Designing a nanobody against 7,8-dihydroneopterin aldolase

The target is 7,8-dihydroneopterin aldolase from Bacilli, an enzyme of folate biosynthesis. The site spans a short helical stretch, nearby strands and a long loop.

Target sequence: MDYIHLNDMEFYGYHGALPEENKLGQRFRLTVSLATDLADAGQTDDLSKTVNYAEVYEMCKRIVEGEAVRLIETVAETIAGTVMTDFAEKVIGVRVVLVKPDPPIHGHYASVAVEIKRGRFS

Starting nanobody: EVQLVESGGGVVQPGGSLRLSCAASGFTFSRQVMYWYRQAAGIERELIASIEGDGGAAYVDSVKGRFTISRDNSENTMYLQMNSLRAEDTGLYYCARYGPPPDNPGVLELYWGQGTLVTVSS

Backbone model:
Amino acid sequence: MDYIHLNDMEFYGYHGALPEENKLGQRFRLTVSLATDLADAGQTDDLSKTVNYAEVYEMCKRIVEGEAVRLIETVAETIAGTVMTDFAEKVIGVRVVLVKPDPPIHGHYASVAVEIKRGRFS
Amino acid sequence: EVQLVESGGGVVQPGGSLRLSCAASGFTFSRQVMYWYRQAAGIERELIASIEGDGGAAYVDSVKGRFTISRDNSENTMYLQMNSLRAEDTGLYYCARYGPPPDNPGVLELYWGQGTLVTVSS
Repeated sequence: MDYIHLNDMEFYGYHGALPEENKLGQRFRLTVSLATDLADAGQTDDLSKTVNYAEVYEMCKRIVEGEAVRLIETVAETIAGTVMTDFAEKVIGVRVVLVKPDPPIHGHYASVAVEIKRGRFS
Repeated sequence: EVQLVESGGGVVQPGGSLRLSCAASGFTFSRQVMYWYRQAAGIERELIASIEGDGGAAYVDSVKGRFTISRDNSENTMYLQMNSLRAEDTGLYYCARYGPPPDNPGVLELYWGQGTLVTVSS
């Protein structure tokens, strides 16, 4: 299984269950991994045979910087669903890791994250 | 026990500057998102700024560009530098953070101190 990784993209968004998160926002860190066959593109040096990861980046930016929701699970689900819909021709699976590096309430941990997988990922 | 003690308020003329301090104890300050609120007479407390454990800061529009929030994690102290003060900045200023109450650790409440008074008058 071949993958394209968009690692550690950083966006400023307003998602969260607390009013302060919705009003002032915070940084989010996003990794999206696309399960896709890279052999033909790599063997032919043909851009049309791979996923346009600039388009994936802009879609991620639009979602994370867009309308606020309460849960980062919801943001991750929206990203995964949009990937599986809009890039279905080449992408057969997606992994989304969405990190809230500075949650308003810290315990003895560095950050809070969700990880989801959709389609034929693994 | 959590304690937050604000200081540095006073009387200044319009256009003047003040620096507020918030001394914190009873929690892991360096990992905690901290907030400044203010309250004018007869109005509900208003969120004005936040600062993440690593120093990432955010502001409401009414103070952006004039106020700077900062922290010194080695001294467990947060600061608010207020410049270009206006009459509408007059009020009681509170530092705040989320935490569980002592008798119900399953919930989160916003805690703040006694406040420090800022009066901007000619």

On the target, the helix carries E20, K23 and L24, the strands Y12, Q26 and R27, and the loop runs from P101 to S111. Numbering is sequential along each chain, and residues belong to the nanobody unless marked as the target's. All structures and binding outcomes here are computed, not measured. Each variant is built on, and compared with, the best design so far, called the current lead.

What happens when G changes to S at position 53, in CDR2?

Result: Predicted affinity rises sharply, and this variant becomes the current lead. Glycine only grazes target D102, whereas serine hydrogen-bonds to it through both backbone and side chain. A small hydrogen-bond donor seems well matched to this carboxylate.

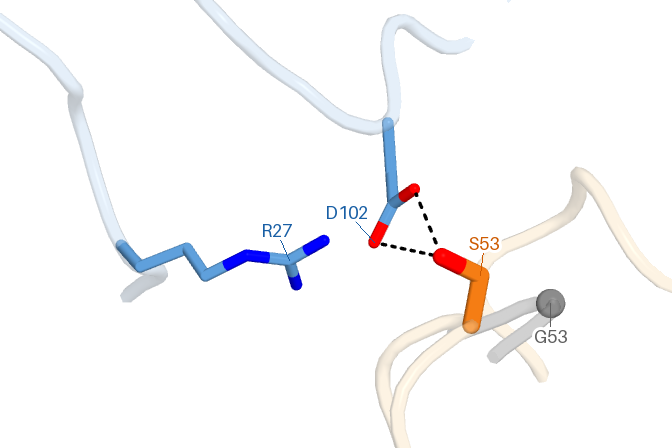
G to S at position 53, with the old side chain gray, the new one orange, and target R27 and D102 blue. Each close-up shows one of several predicted models, with close polar atoms joined by dashes; a bond that most other predictions lack is treated as absent in the text.

How does V to F at position 33, in CDR1, fare?

Result: Computed binding goes down, so valine stays. The ring keeps the contact with target D102 and adds target Q26 and P104, but E52 and D54 lose their packing against target Q26 and R27, respectively. It may crowd CDR2 in this design.

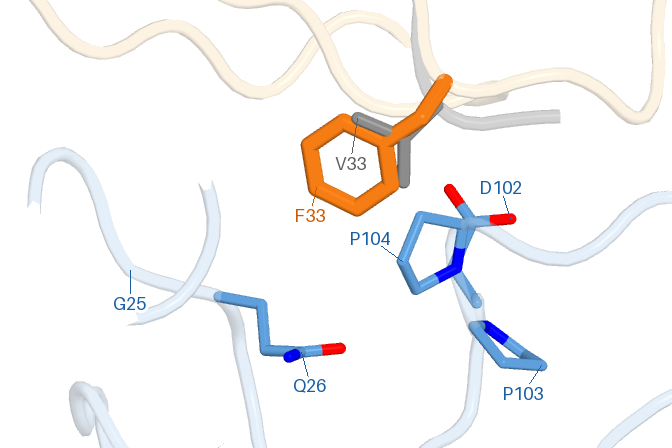
V to F at position 33, near target Q26, D102 and P104.

What follows from combining F to S at position 29, S to N at 30, E to D at 52 and G to F at 56?

Result: The combination is predicted to boost binding and becomes the current lead. Positions 29 and 30, previously without stable contacts, now hydrogen-bond to the target backbone at G107, with N30 also reaching target Y109. F56 lies against target Y12 and R27, while the shorter D52 keeps the salt bridge to target R27 but leaves target Q26. No single mutation can take the credit.

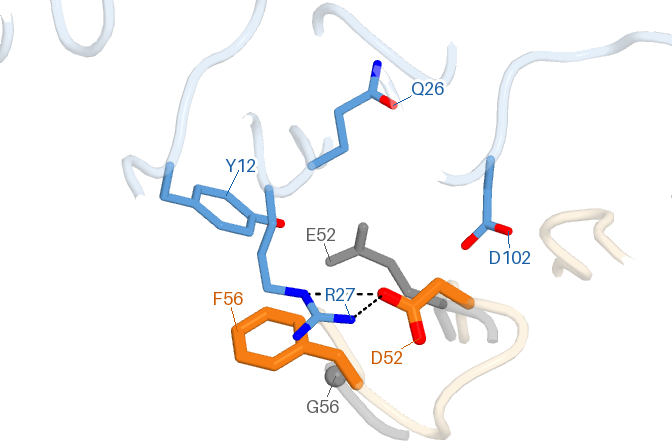
E to D at position 52 and G to F at 56, with target Y12, Q26, R27 and D102.

What does adding a hydroxyl, F to Y at position 56, do?

Result: Predicted affinity holds about level, and phenylalanine is retained. Both rings rest on target Y12 and R27, suggesting that the aromatic face does the work.

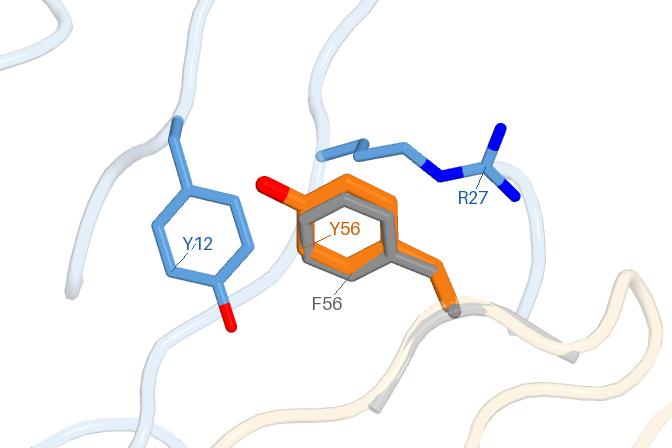
F to Y at position 56, beside target Y12 and R27.

What about R to D at position 31, in CDR1?

Result: This mutation is expected to reduce affinity and is dropped. Arginine forms a salt bridge with target D102 and hydrogen-bonds to the target backbone at P101 and A110. Aspartate merely brushes target G107, probably being too short and of the opposite charge to the one needed.

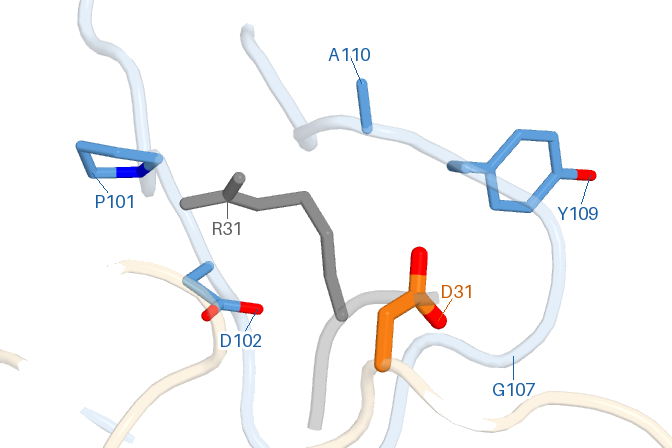
R to D at position 31, with target P101, D102, G107, Y109 and A110.

How do Y to L at position 35, D to Y at 52, D to S at 54 and P to G at 100 act together?

Result: Predicted affinity falls steeply, and the current lead stands. Both salt bridges to target R27 disappear, as does the contact between P100 and target H106. The nanobody shifts, with Y52 and S54 meeting the target loop around D102, though L35 still touches target E20. Losing the acids plausibly hurts, but the four effects cannot be separated.

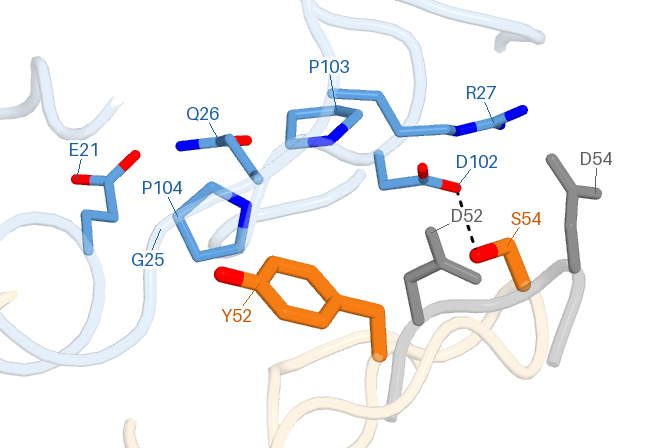
D to Y at position 52 and D to S at 54, near target R27, D102, P103 and P104.

What does removing a hydroxyl, Y to F at position 98 in CDR3, do?

Result: Computed binding goes down a long way, so tyrosine stays. The ring still lies against target L18 and E20 but cannot hydrogen-bond to that glutamate, and some CDR1 contacts also vanish. The hydroxyl appears to help anchor the nanobody.

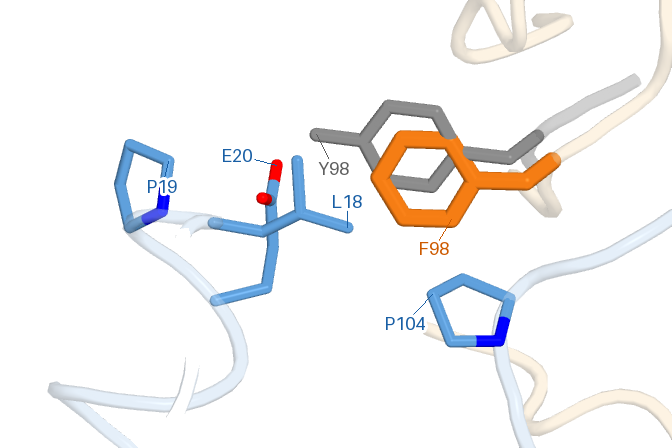
Y to F at position 98, with target L18, P19, E20 and P104.

What comes of S to F at position 29, N to S at 30, S to G at 53 and P to T at 100?

Result: This variant is expected to be a weaker binder and is set aside. The first three mutations restore starting residues, removing their hydrogen bonds to target G107, Y109 and D102. Threonine also gives up proline's contact with target H106. A looser hold on the loop is the likely shared cause.

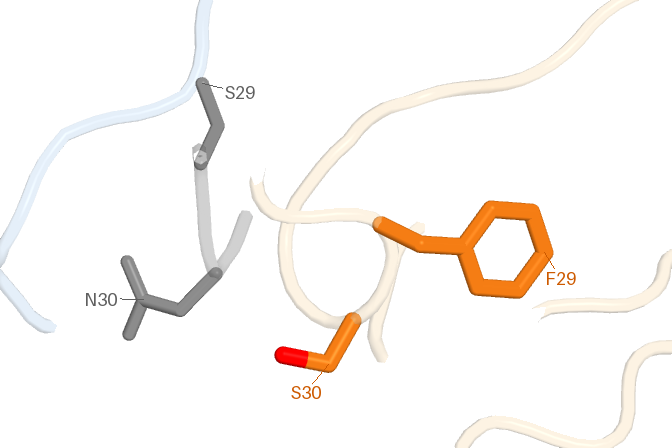
S to F at position 29 and N to S at 30, with the old binder laid onto the new pose and no target residue close enough to draw.

How does Q to F at position 32, in CDR1, turn out?

Result: It is predicted to diminish binding, and glutamine remains. A hydrogen bond to the target backbone at I105 gives way to packing against target P104, I105 and H106, while N30 and R31 lose contacts. The added nonpolar surface apparently does not repay that disturbance.

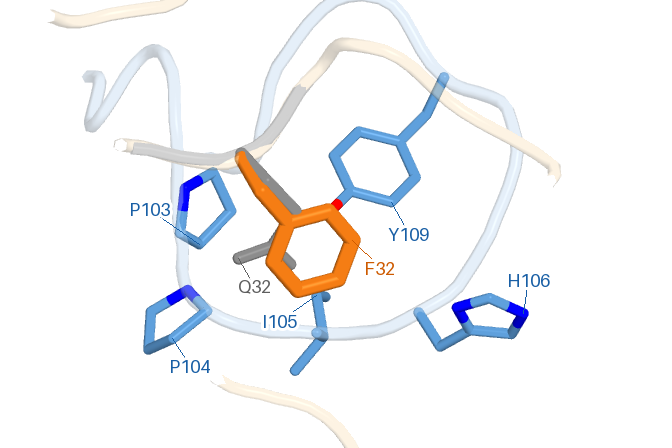
Q to F at position 32, beside target P104, I105 and H106.

What is the effect of F to L at position 27, S to D at 50, F to W at 56 and L to I at 108?

Result: Computed binding is essentially unchanged, so none is adopted. W56 keeps the contacts with target Y12 and R27, and I108 the one with target P104. D50 settles against target L24, and position 27 loses a faint touch on target H106. Each change may be tolerated, or their effects may cancel.

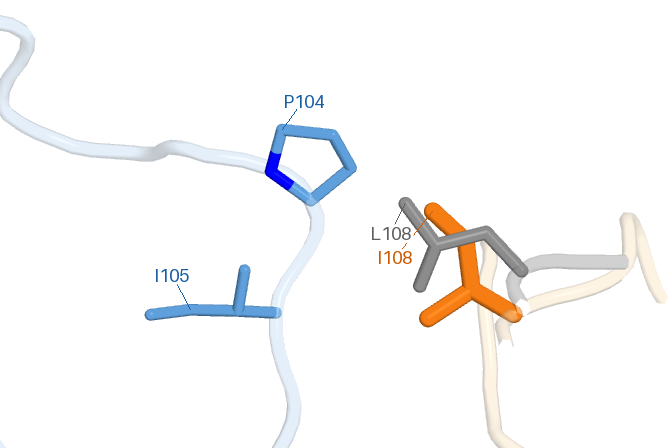
L to I at position 108, near target P104 and I105.

What happens with Y to Q at position 35, in CDR1?

Result: Predicted affinity falls greatly, and tyrosine is kept. Its ring rests against target E20 in the current lead. The glutamine variant cannot be placed reliably on the target, so its contacts offer no explanation.

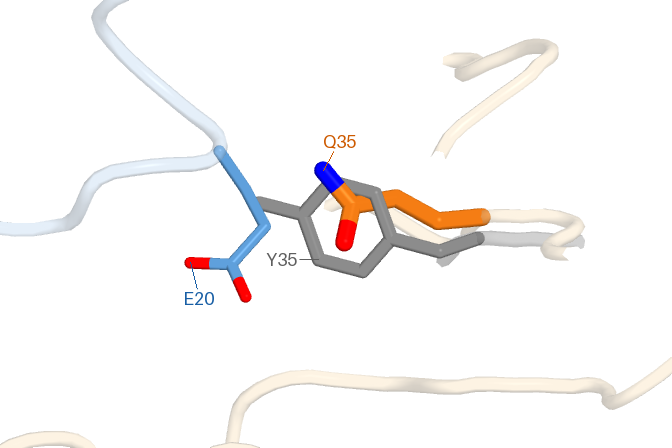
Y to Q at position 35, with target E20.

And Y to D at position 35?

Result: This is expected to be a much weaker binder and is discarded. Again no dependable binding arrangement emerges. Aspartate might repel target E20, but since neutral glutamine also fares badly, loss of the large ring is the likelier common cause.

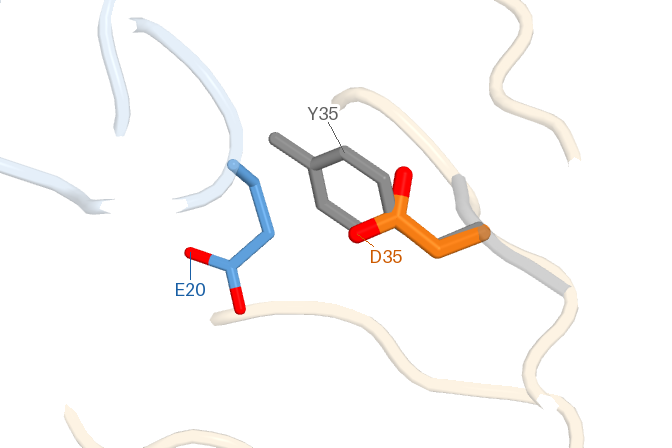
Y to D at position 35, with the variant laid onto the earlier design's pose beside target E20.

How does V to F at position 33 fare on the current lead?

Result: Computed binding goes up, making this variant the current lead. Phenylalanine adds target Q26 to valine's contact with target D102, and S50 gains packing on target L24. When this mutation lowered predicted affinity, E52 was using target Q26. The shorter D52 may leave room for the ring, although three other positions also differ between the two backgrounds.

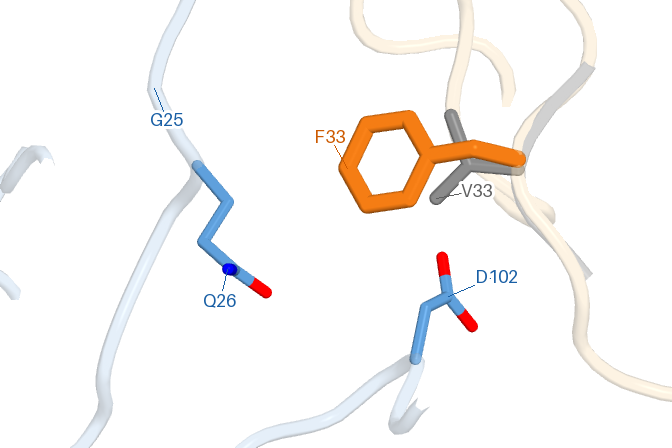
V to F at position 33, with target G25, Q26 and D102.

What does L to M at position 108, in CDR3, bring?

Result: Predicted affinity scarcely moves, and leucine stays. Methionine keeps the contact with target P104 and also reaches target H106, to no evident benefit.

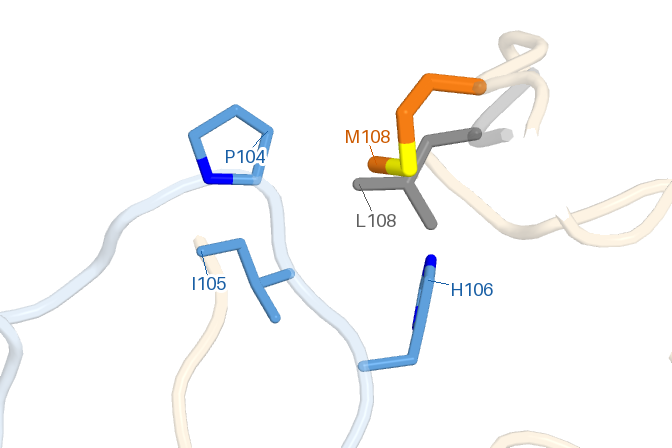
L to M at position 108, near target P104, I105 and H106.

What about L to V at position 110, also in CDR3?

Result: The mutation is expected to reduce affinity and is not kept. Leucine only skims target E20 and valine makes no lasting contact, so local contacts explain little. S29 and N30 lose contacts with the target loop, hinting at an indirect effect.

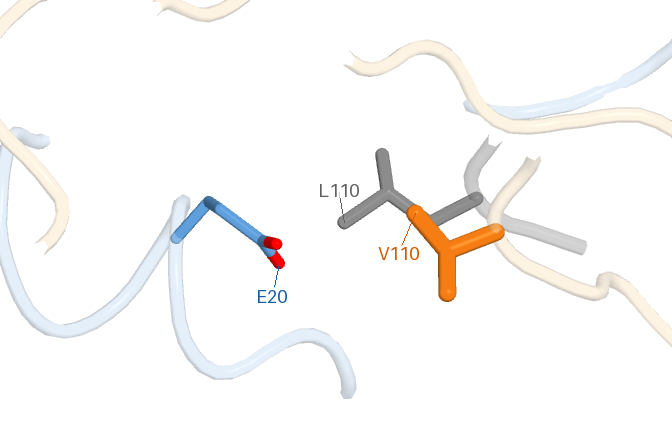
L to V at position 110, with target E20.

How do F to L at position 33, F to Q at 56, A to Y at 58 and L to N at 108 combine?

Result: They are predicted to diminish binding severely, and the current lead holds. The original residues touch target Q26, D102, Y12, R27, L24 and P104 between them, but the variant has no trustworthy placement. Lost nonpolar packing or crowding at position 58 could be responsible.

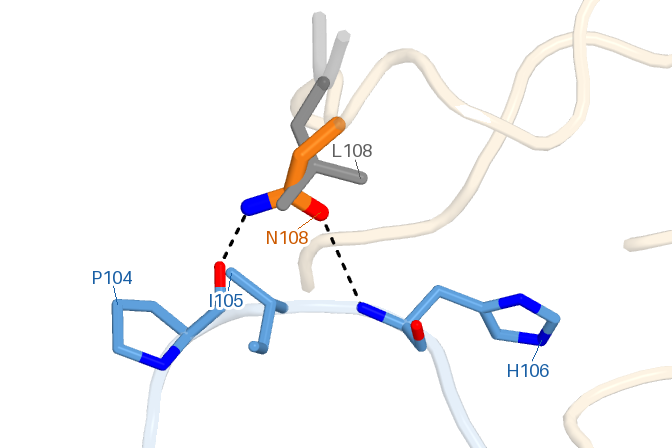
L to N at position 108, with target P104, I105 and H106.

The best design overall carries F to S at position 29, S to N at 30, V to F at 33, E to D at 52, G to S at 53 and G to F at 56. It is expected to be a far stronger binder than the start, with moderate confidence in the modelled interface.

Final nanobody: EVQLVESGGGVVQPGGSLRLSCAASGFTSNRQFMYWYRQAAGIERELIASIDSDGFAAYVDSVKGRFTISRDNSENTMYLQMNSLRAEDTGLYYCARYGPPPDNPGVLELYWGQGTLVTVSS

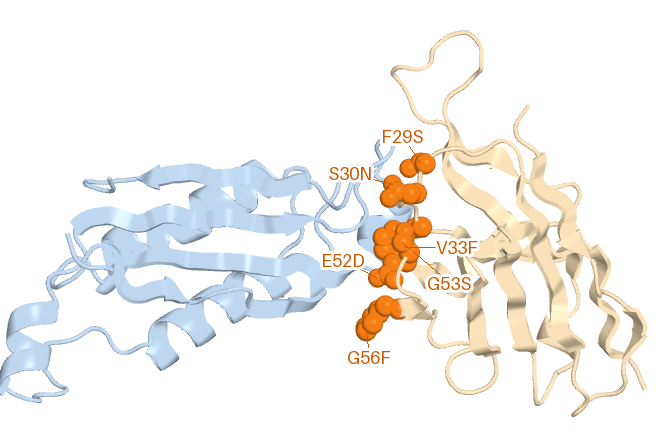
The whole final complex, with the target pale blue, the binder pale orange and side chains that differ from the start as orange spheres.

Against the target's long loop, the predictions favor polar side chains: serine at 53 and arginine at 31 for target D102, and glutamine at 32 for the backbone. Serine at 29 and asparagine at 30 also engage that backbone, and aspartates at 52 and 54 pair with target R27, though the evidence for these four comes from combined mutations. At the helix, the predictions favor tyrosines at 35 and 98 around target E20, apparently for the ring of one and the hydroxyl of the other.

An aromatic residue at 56 covers target Y12 and R27, and a medium-sized nonpolar one at 108 meets target P104, both with some freedom of choice. Phenylalanine at 33 helps in one setting and hurts in another, so it must be judged with its neighbors. The predictions argue against an acid at 31, phenylalanine at 32 or 98, smaller polar residues at 35 and valine at 110.